# A minibinder against uridine phosphorylase from Hyphomicrobiales

Target sequence: MLLPGDPDRVPLLAKMMDHVADFGRRREFSIVTGTYHGRPLTLCSSGIGGPSTEIALVELARLGVRRVIRIGGMSALVRDIEPGSYLCVTKALGATAVATLYGNPAIAAPGMADALSDAAATLGMPARRGPVASTDSYYFGQDRPVAGDRTTGGGEQLCRFRDQGALGVEMETETVLAVSARLGLSAGALLGAHGNRVTDAWLDEYEATQRNLLPIAGLALHNLDRKDPS

Starting binder sequence: MTDKEAFEASQAIAEEGIVYARELKKKTGNRAAIRDEIRRVLREKIAKLLRDNGISSLDLDELVATALIHVMPLTANLEYMGDDKLRRR

The predicted pose of the binder on its target:
Amino acid sequence: MLLPGDPDRVPLLAKMMDHVADFGRRREFSIVTGTYHGRPLTLCSSGIGGPSTEIALVELARLGVRRVIRIGGMSALVRDIEPGSYLCVTKALGATAVATLYGNPAIAAPGMADALSDAAATLGMPARRGPVASTDSYYFGQDRPVAGDRTTGGGEQLCRFRDQGALGVEMETETVLAVSARLGLSAGALLGAHGNRVTDAWLDEYEATQRNLLPIAGLALHNLDRKDPS
Amino acid sequence: MTDKEAFEASQAIAEEGIVYARELKKKTGNRAAIRDEIRRVLREKIAKLLRDNGISSLDLDELVATALIHVMPLTANLEYMGDDKLRRR
């Protein structure tokens, strides 16, 4: 299945699918089922942050979901990642609260990052492999001061993430990977760069970058099934 | 039978699962017990569908999860909110 953050993305992405059944929305959770290129595909939104994402994952696992790819956005932390390009996540950093409670390594499933990268390349959407950092705070935790603060300490945190090899920052991937590992799910993440924190470049419009997440992840899932037929 | 036709047939099995889940709900309020019994029945019927038609290209676990979502979608059966509803017709 694919796990966007934003529930409004679920019906928009479903327009690229066939045999769509739309189960509507409850709070931040929107869910559809259908097919993509003749294969079953479910979309469900996670909401923002670790707590909402944990609820989605636990309840989806109880429904028998076995494989989850987060599809979402990030800010790039390295100069050479252009806005509108993609990150195929190998692991997540950040010590976010929910992930820390679970205590599992936040590592993508074997072959997941390679399948995502190969799919992106096949579709002419080159992507980089590497770690992502997750934070519980969009503002202080990502060096965005509030209430007249001049500094947050977040700039030092972003530097530490980059020194540890993180290529981007967002708010859910560490929880996706850590909770999924506890539940015995196969998990990964594919992230579109909406902006770059080094160059201050950003996209005026994210829609095309967000739409392309479905074709990339869908092809990656197809190729993973072909390599591991059951 | 094509993979498309097999998926459509598994959705018809999911619709039968909704009817059966309603009968179970008359007997118990135990959400986990209803879910586990419906999953068992859906798995049995979908596994037979795939065997009888020689379908090896579709994942049984994925089809069963998709069918169970049709019976008990998160938007009507979200445990943390105390929801215990089945899909409405």

The structures and binding outcomes below were all computed, not measured.

## Helix 3 and its flanking loops

The first variant, L68E, replaced a leucine in binder helix 3 that lay against target Leu63. Relative to the starting design, the initial reference, the change was predicted to strongly disfavor complex formation. The variant had no reliable pose. A carboxylate beside a nonpolar side chain probably gave up water without finding a partner.

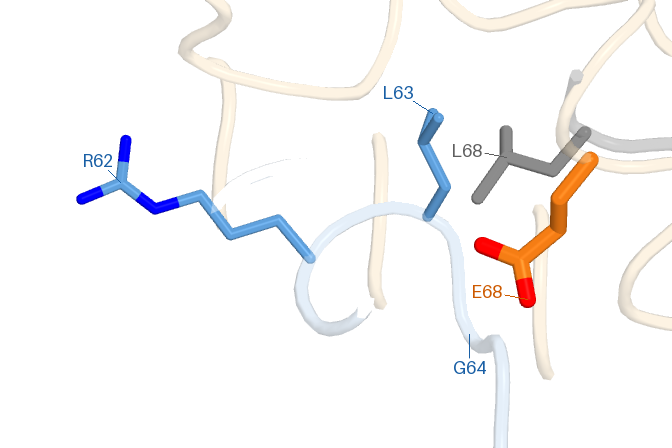
L68E beside target Arg62, Leu63 and Gly64, with the old side chain in gray, the new one in orange and target residues in blue. Only one of the repeated predictions is pictured each time, with dashes for its possible hydrogen bonds; the text goes by what most predictions agree on, which may be fewer bonds.

L78F changed a leucine in the loop after helix 3 that touched target Phe29 and Glu59. It left the binder's modelled hold much looser than that of the reference. The complex could not be placed with confidence, so there were no new contacts to read. The rigid ring may not have fitted the space leucine occupied.

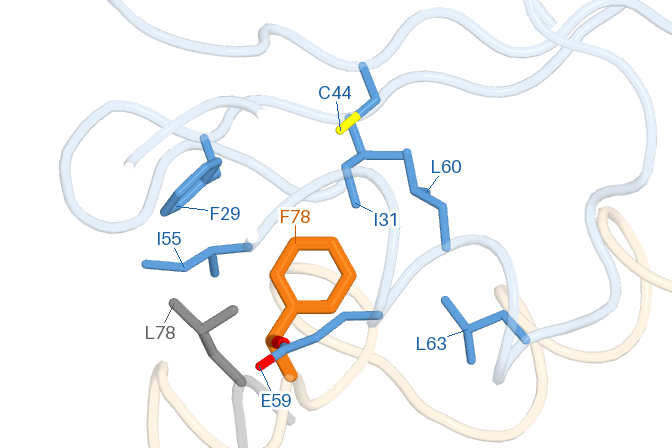
L78F among target Phe29, Ile31, Cys44, Ile55, Glu59, Leu60 and Leu63.

D59Y, in the loop before helix 3, replaced an aspartate with no consistent target contact. Predicted binding showed a gain over the reference. Tyr59 rested on target Arg39, Pro40 and Asp225 and hydrogen-bonded to Asp225, while binder Glu62 gained a salt bridge to target Arg39. The ring likely helped by covering unused surface and removing a negative charge near Asp225. D59Y was carried forward into the new reference.

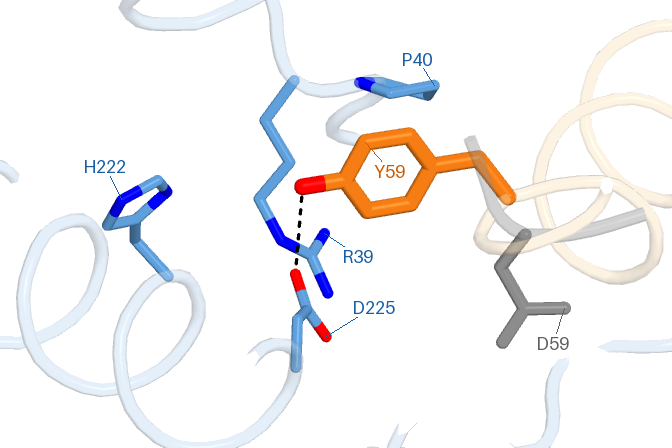
D59Y with target Arg39, Pro40, His222 and Asp225.

## Helices 1 and 3 along the target's strands and loops

K4Y was tried in binder helix 1, where the lysine leaned on target His19. Binding held steady, per the model. Tyrosine met the same histidine and nothing else, apparently an even trade, and the reference stayed.

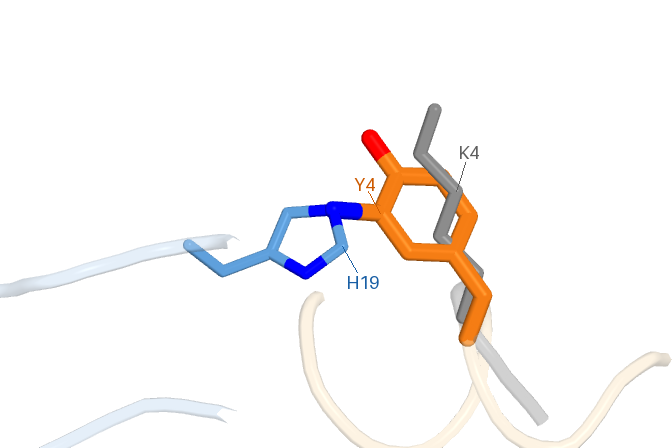
K4Y next to target His19.

T66H changed a helix 3 threonine that sat on target Thr33. Relative to the reference, it seemed in the prediction to disfavor complex formation. His66 reached target Thr33, Gly34, Pro40 and Leu41 and hydrogen-bonded to Thr42 and the Leu41 backbone, but binder His70 lost its packing on Thr33. The larger ring may have crowded the helix against the strands, at a cost the added contacts did not repay. The change was dropped.

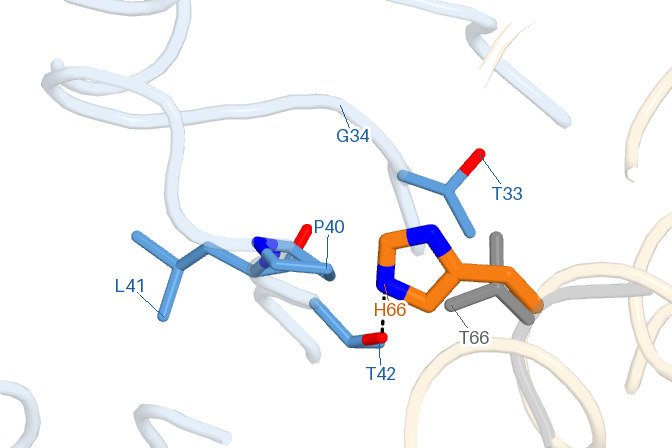
T66H with target Thr33, Gly34, Pro40, Leu41 and Thr42.

P73F replaced a helix 3 proline that touched target Phe23. It left the predicted hold tighter than in the reference. Phe73 spread across target Phe23, Ile31, Leu60 and Leu63, and its backbone hydrogen-bonded to target Arg26. The ring probably filled a hydrophobic patch that proline had only edged, and removing proline may also have relaxed the helix. The reference now carried D59Y and P73F.

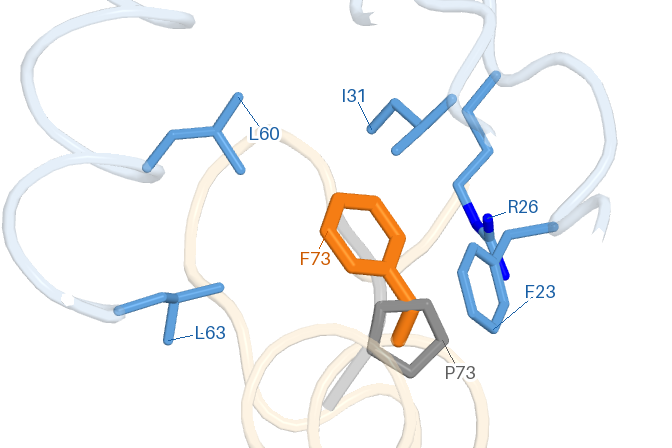
P73F with target Phe23, Arg26, Ile31, Leu60 and Leu63.

## Helix 2 and the edge of helix 1

R39M removed a binder helix 2 arginine that hydrogen-bonded to the backbone of target Arg62. Computed binding was on a par with the reference. Met39 only grazed target Arg62, Leu63 and Gly64, suggesting that the hydrogen bond was dispensable. The reference kept its arginine.

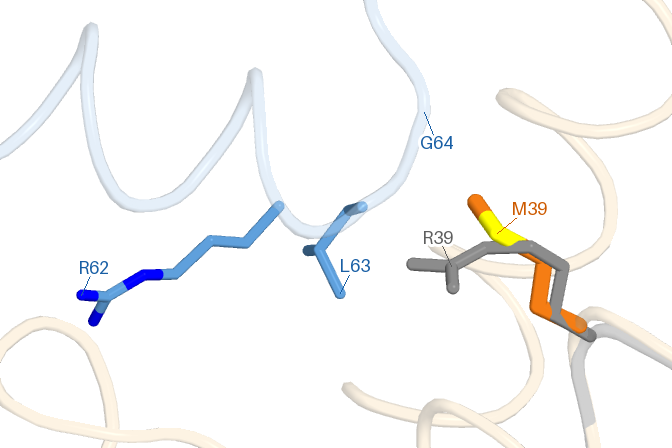
R39M near target Arg62, Leu63 and Gly64.

K4Y was tried again, now alongside Phe73, with binder Lys4 still against target His19. Modelled binding stayed level. Tyrosine again touched only His19, so the position seemed indifferent between these side chains. The change was not kept.

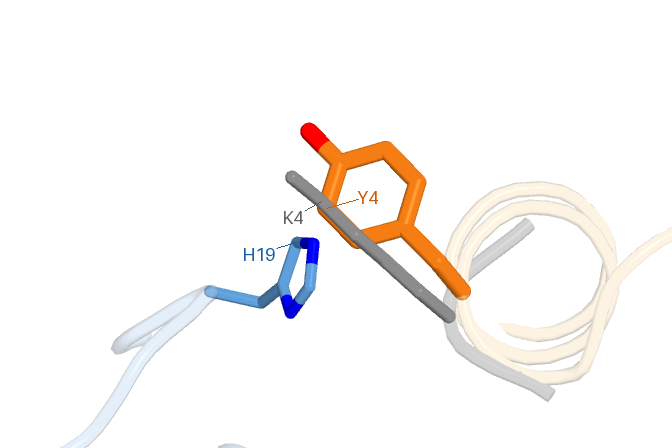
K4Y and target His19.

D3N neutralized a helix 1 aspartate that only brushed target Gly38. It appeared to leave predicted complex formation unaffected. Asn3 was just as distant, so the charge likely mattered little at this edge, and the reference stood.

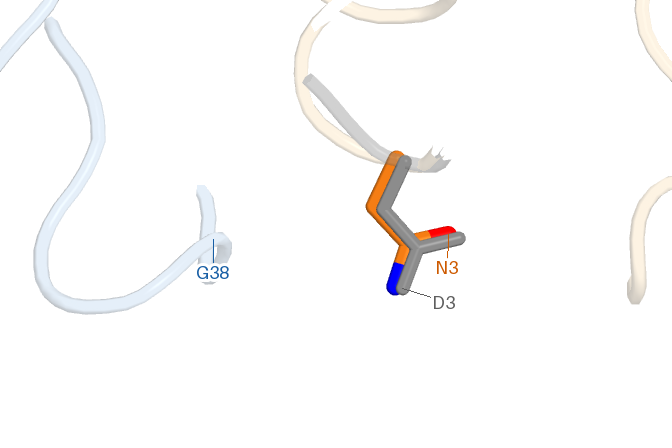
D3N near target Gly38.

## The hydrophobic patch and the following loop

M72G removed a helix 3 side chain that packed against target Leu63. The computed hold became far looser than that of the reference. Gly72 had no lasting target contact, and binder Tyr59 and Phe73 lost their hydrogen bonds to the target. Glycine probably left a gap over Leu63 and made the helix less stable. Met72 was retained.

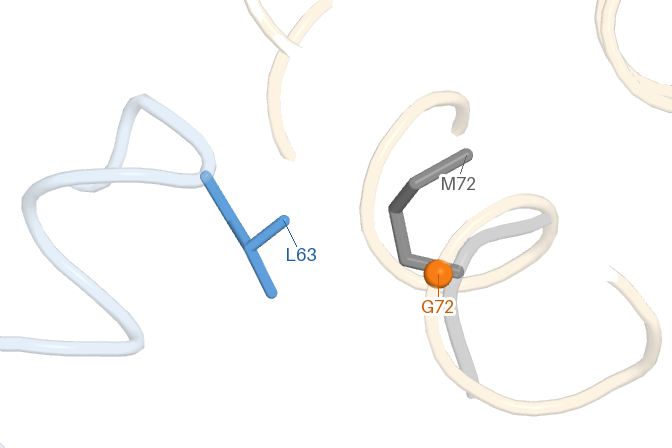
M72G beside target Leu63.

L68S returned to the binder leucine lying on target Leu63. The predicted result was parity with the reference. Ser68 still touched that residue and added a hydrogen bond to its backbone. A large hydrophobic group thus seemed optional here, which pointed to charge or shape as the earlier problem with glutamate, although that variant had a different background. The reference was unchanged.

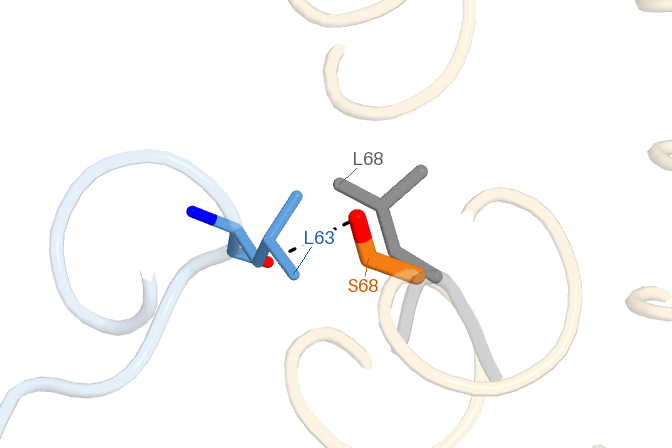
L68S beside target Leu63.

G82S was tried at a binder loop glycine in faint contact with target Arg26. Binding neither rose nor fell appreciably in the model. Ser82 made no persistent contact, as would fit a position outside the main interface, and it was not adopted.

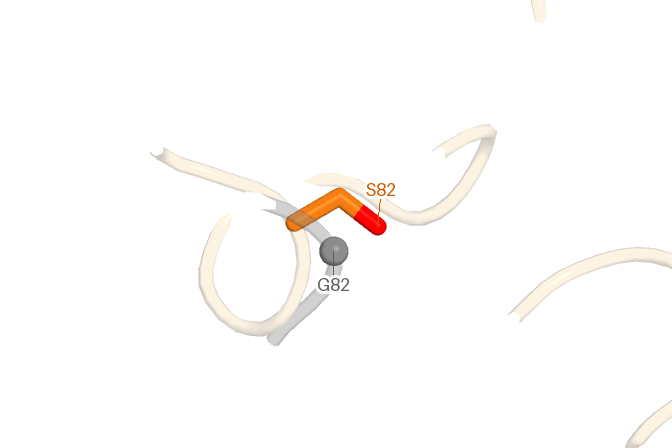
G82S, with no target residue close enough to be drawn.

Q11L and L74K came together. Binder Gln11, in helix 1, had skimmed target His19 and Ala21, and binder Leu74, in helix 3, had rested on target Phe23. Relative to the reference, the pair was predicted to favor complex formation. Leu11 had no regular target contact and Lys74 still lay on Phe23, presumably through its aliphatic stem. Binder Met81 shifted from target Ile31 to Ala56 and Leu60. The contacts did not clearly explain the gain, and neither change could be credited alone. Both entered the reference.

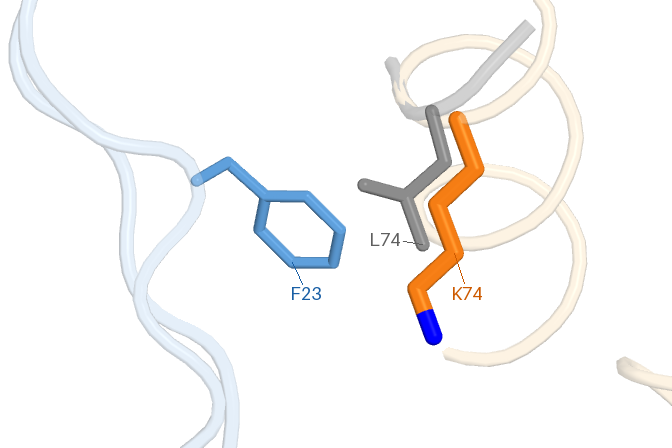
L74K against target Phe23.

F73M replaced the binder ring that now touched target Phe23, Arg26, Ile31 and Leu63. It left the modelled hold looser. Met73 kept Phe23 and Ile31 but no longer reached Arg26 or Leu63. Like proline, methionine seemed to cover less of the patch than a broad aromatic ring did, and Phe73 stayed.

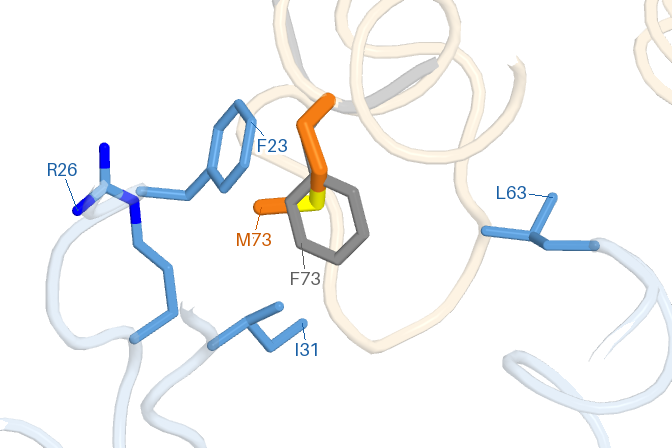
F73M with target Phe23, Arg26, Ile31 and Leu63.

M72I altered the binder methionine on target Leu63. Predicted binding showed a large loss relative to the reference. Ile72 still touched Leu63, but binder Arg35 and Phe73 lost that residue, and binder Ile69 lost target Leu60. Branching close to the backbone may have disturbed the surrounding packing. Taken with the glycine result, this suggested a need for methionine's length and flexibility, and the change was discarded.

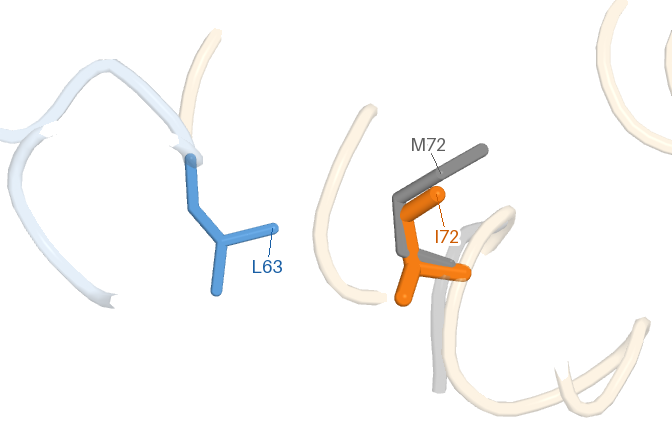
M72I beside target Leu63.

## The flanks of the patch

R39T and A65R were tried together. Binder Arg39 had hydrogen-bonded to the backbone of target Arg62, and binder Ala65 had sat against target Gly64. Binding dropped sharply, per the model. Thr39 made no stable contact. Arg65 hydrogen-bonded to the Gly64 backbone but pressed against target Arg66, bringing positive charges together. Repulsion was a plausible cause, especially as methionine had been tolerated at position 39, but the two changes were not separated. Neither was kept.

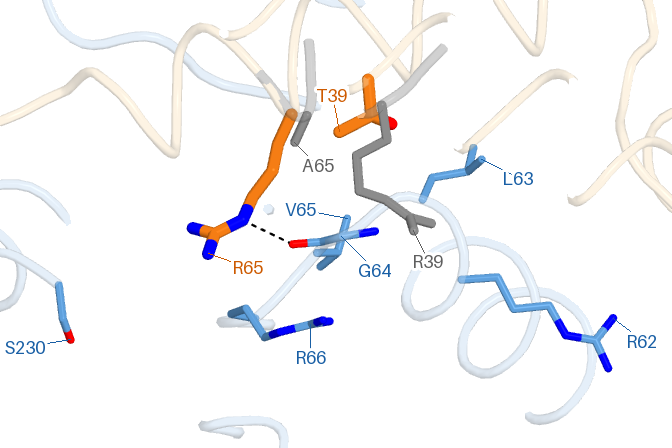
A65R and R39T with target Arg62, Leu63, Gly64, Val65, Arg66 and Ser230.

S10R and H70M formed another pair. Binder Ser10, in helix 1, had no steady contact, while binder His70, in helix 3, touched target Phe23 and Thr33 and hydrogen-bonded to Thr33. Relative to the reference, the variant seemed to favor complex formation in the prediction. Arg10 only just reached target Thr35, and Met70 kept Phe23 alone. Binder Phe7 moved off target Thr35 and Pro40 onto Val20, Ala21 and Thr33. Methionine may have made room for that repacking, though neither change was tested alone. Both were carried forward.

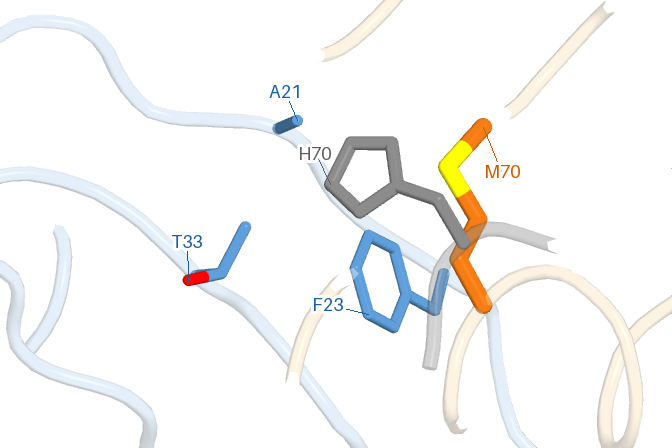
H70M with target Ala21, Phe23 and Thr33.

## The resulting complex

That variant was the best overall, combining S10R, Q11L, D59Y, H70M, P73F and L74K. It was predicted to bind far better than the starting design, and its interface was modelled with confidence.

Final binder sequence: MTDKEAFEARLAIAEEGIVYARELKKKTGNRAAIRDEIRRVLREKIAKLLRDNGISSLYLDELVATALIMVMFKTANLEYMGDDKLRRR

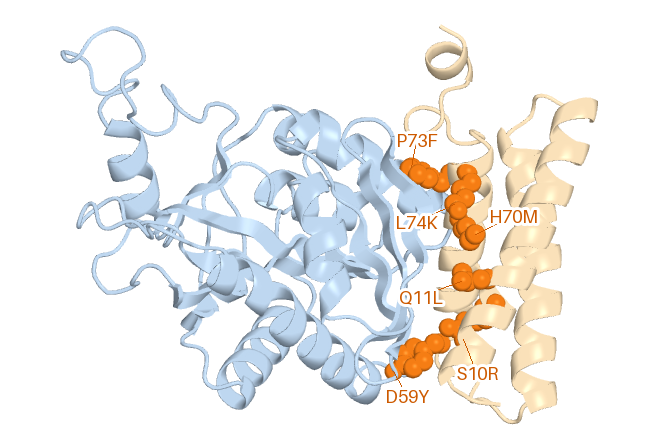
The whole final complex, with the target in pale blue, the binder in pale orange and side chains that differ from the start as orange spheres.

## What the target wants from a binder

The predictions favored thorough coverage of the hydrophobic patch formed by target Phe23, Ile31, Leu60 and Leu63. Binder helix 3 supplied it, with Ile69, an aromatic ring at position 73 and a flexible methionine at 72. Met70 and Lys74 lined target Phe23, although each arrived with another change. In the following loop, leucine was favored over phenylalanine at 78, and binder Glu79, Tyr80 and Met81 met target Arg62 and Glu59 through a salt bridge and backbone hydrogen bonds.

Toward the other end of the interface, the predictions favored tyrosine over aspartate at binder position 59, against target Arg39, Pro40 and Asp225, and the smaller threonine over histidine at 66. Binder Phe7 covered the target surface from His19 to Ala21, along with Thr33 and Gly34. Binder positions 3, 4 and 82 tolerated the changes tried, as did 39 with methionine and 68 with serine.

The predictions argued against glutamate at binder position 68, glycine or isoleucine at 72 and, less certainly, arginine at 65 beside target Arg66. Extra hydrogen bonds did not by themselves improve predicted binding, and side chains that fitted without displacing the packing around the central patch appeared to matter more.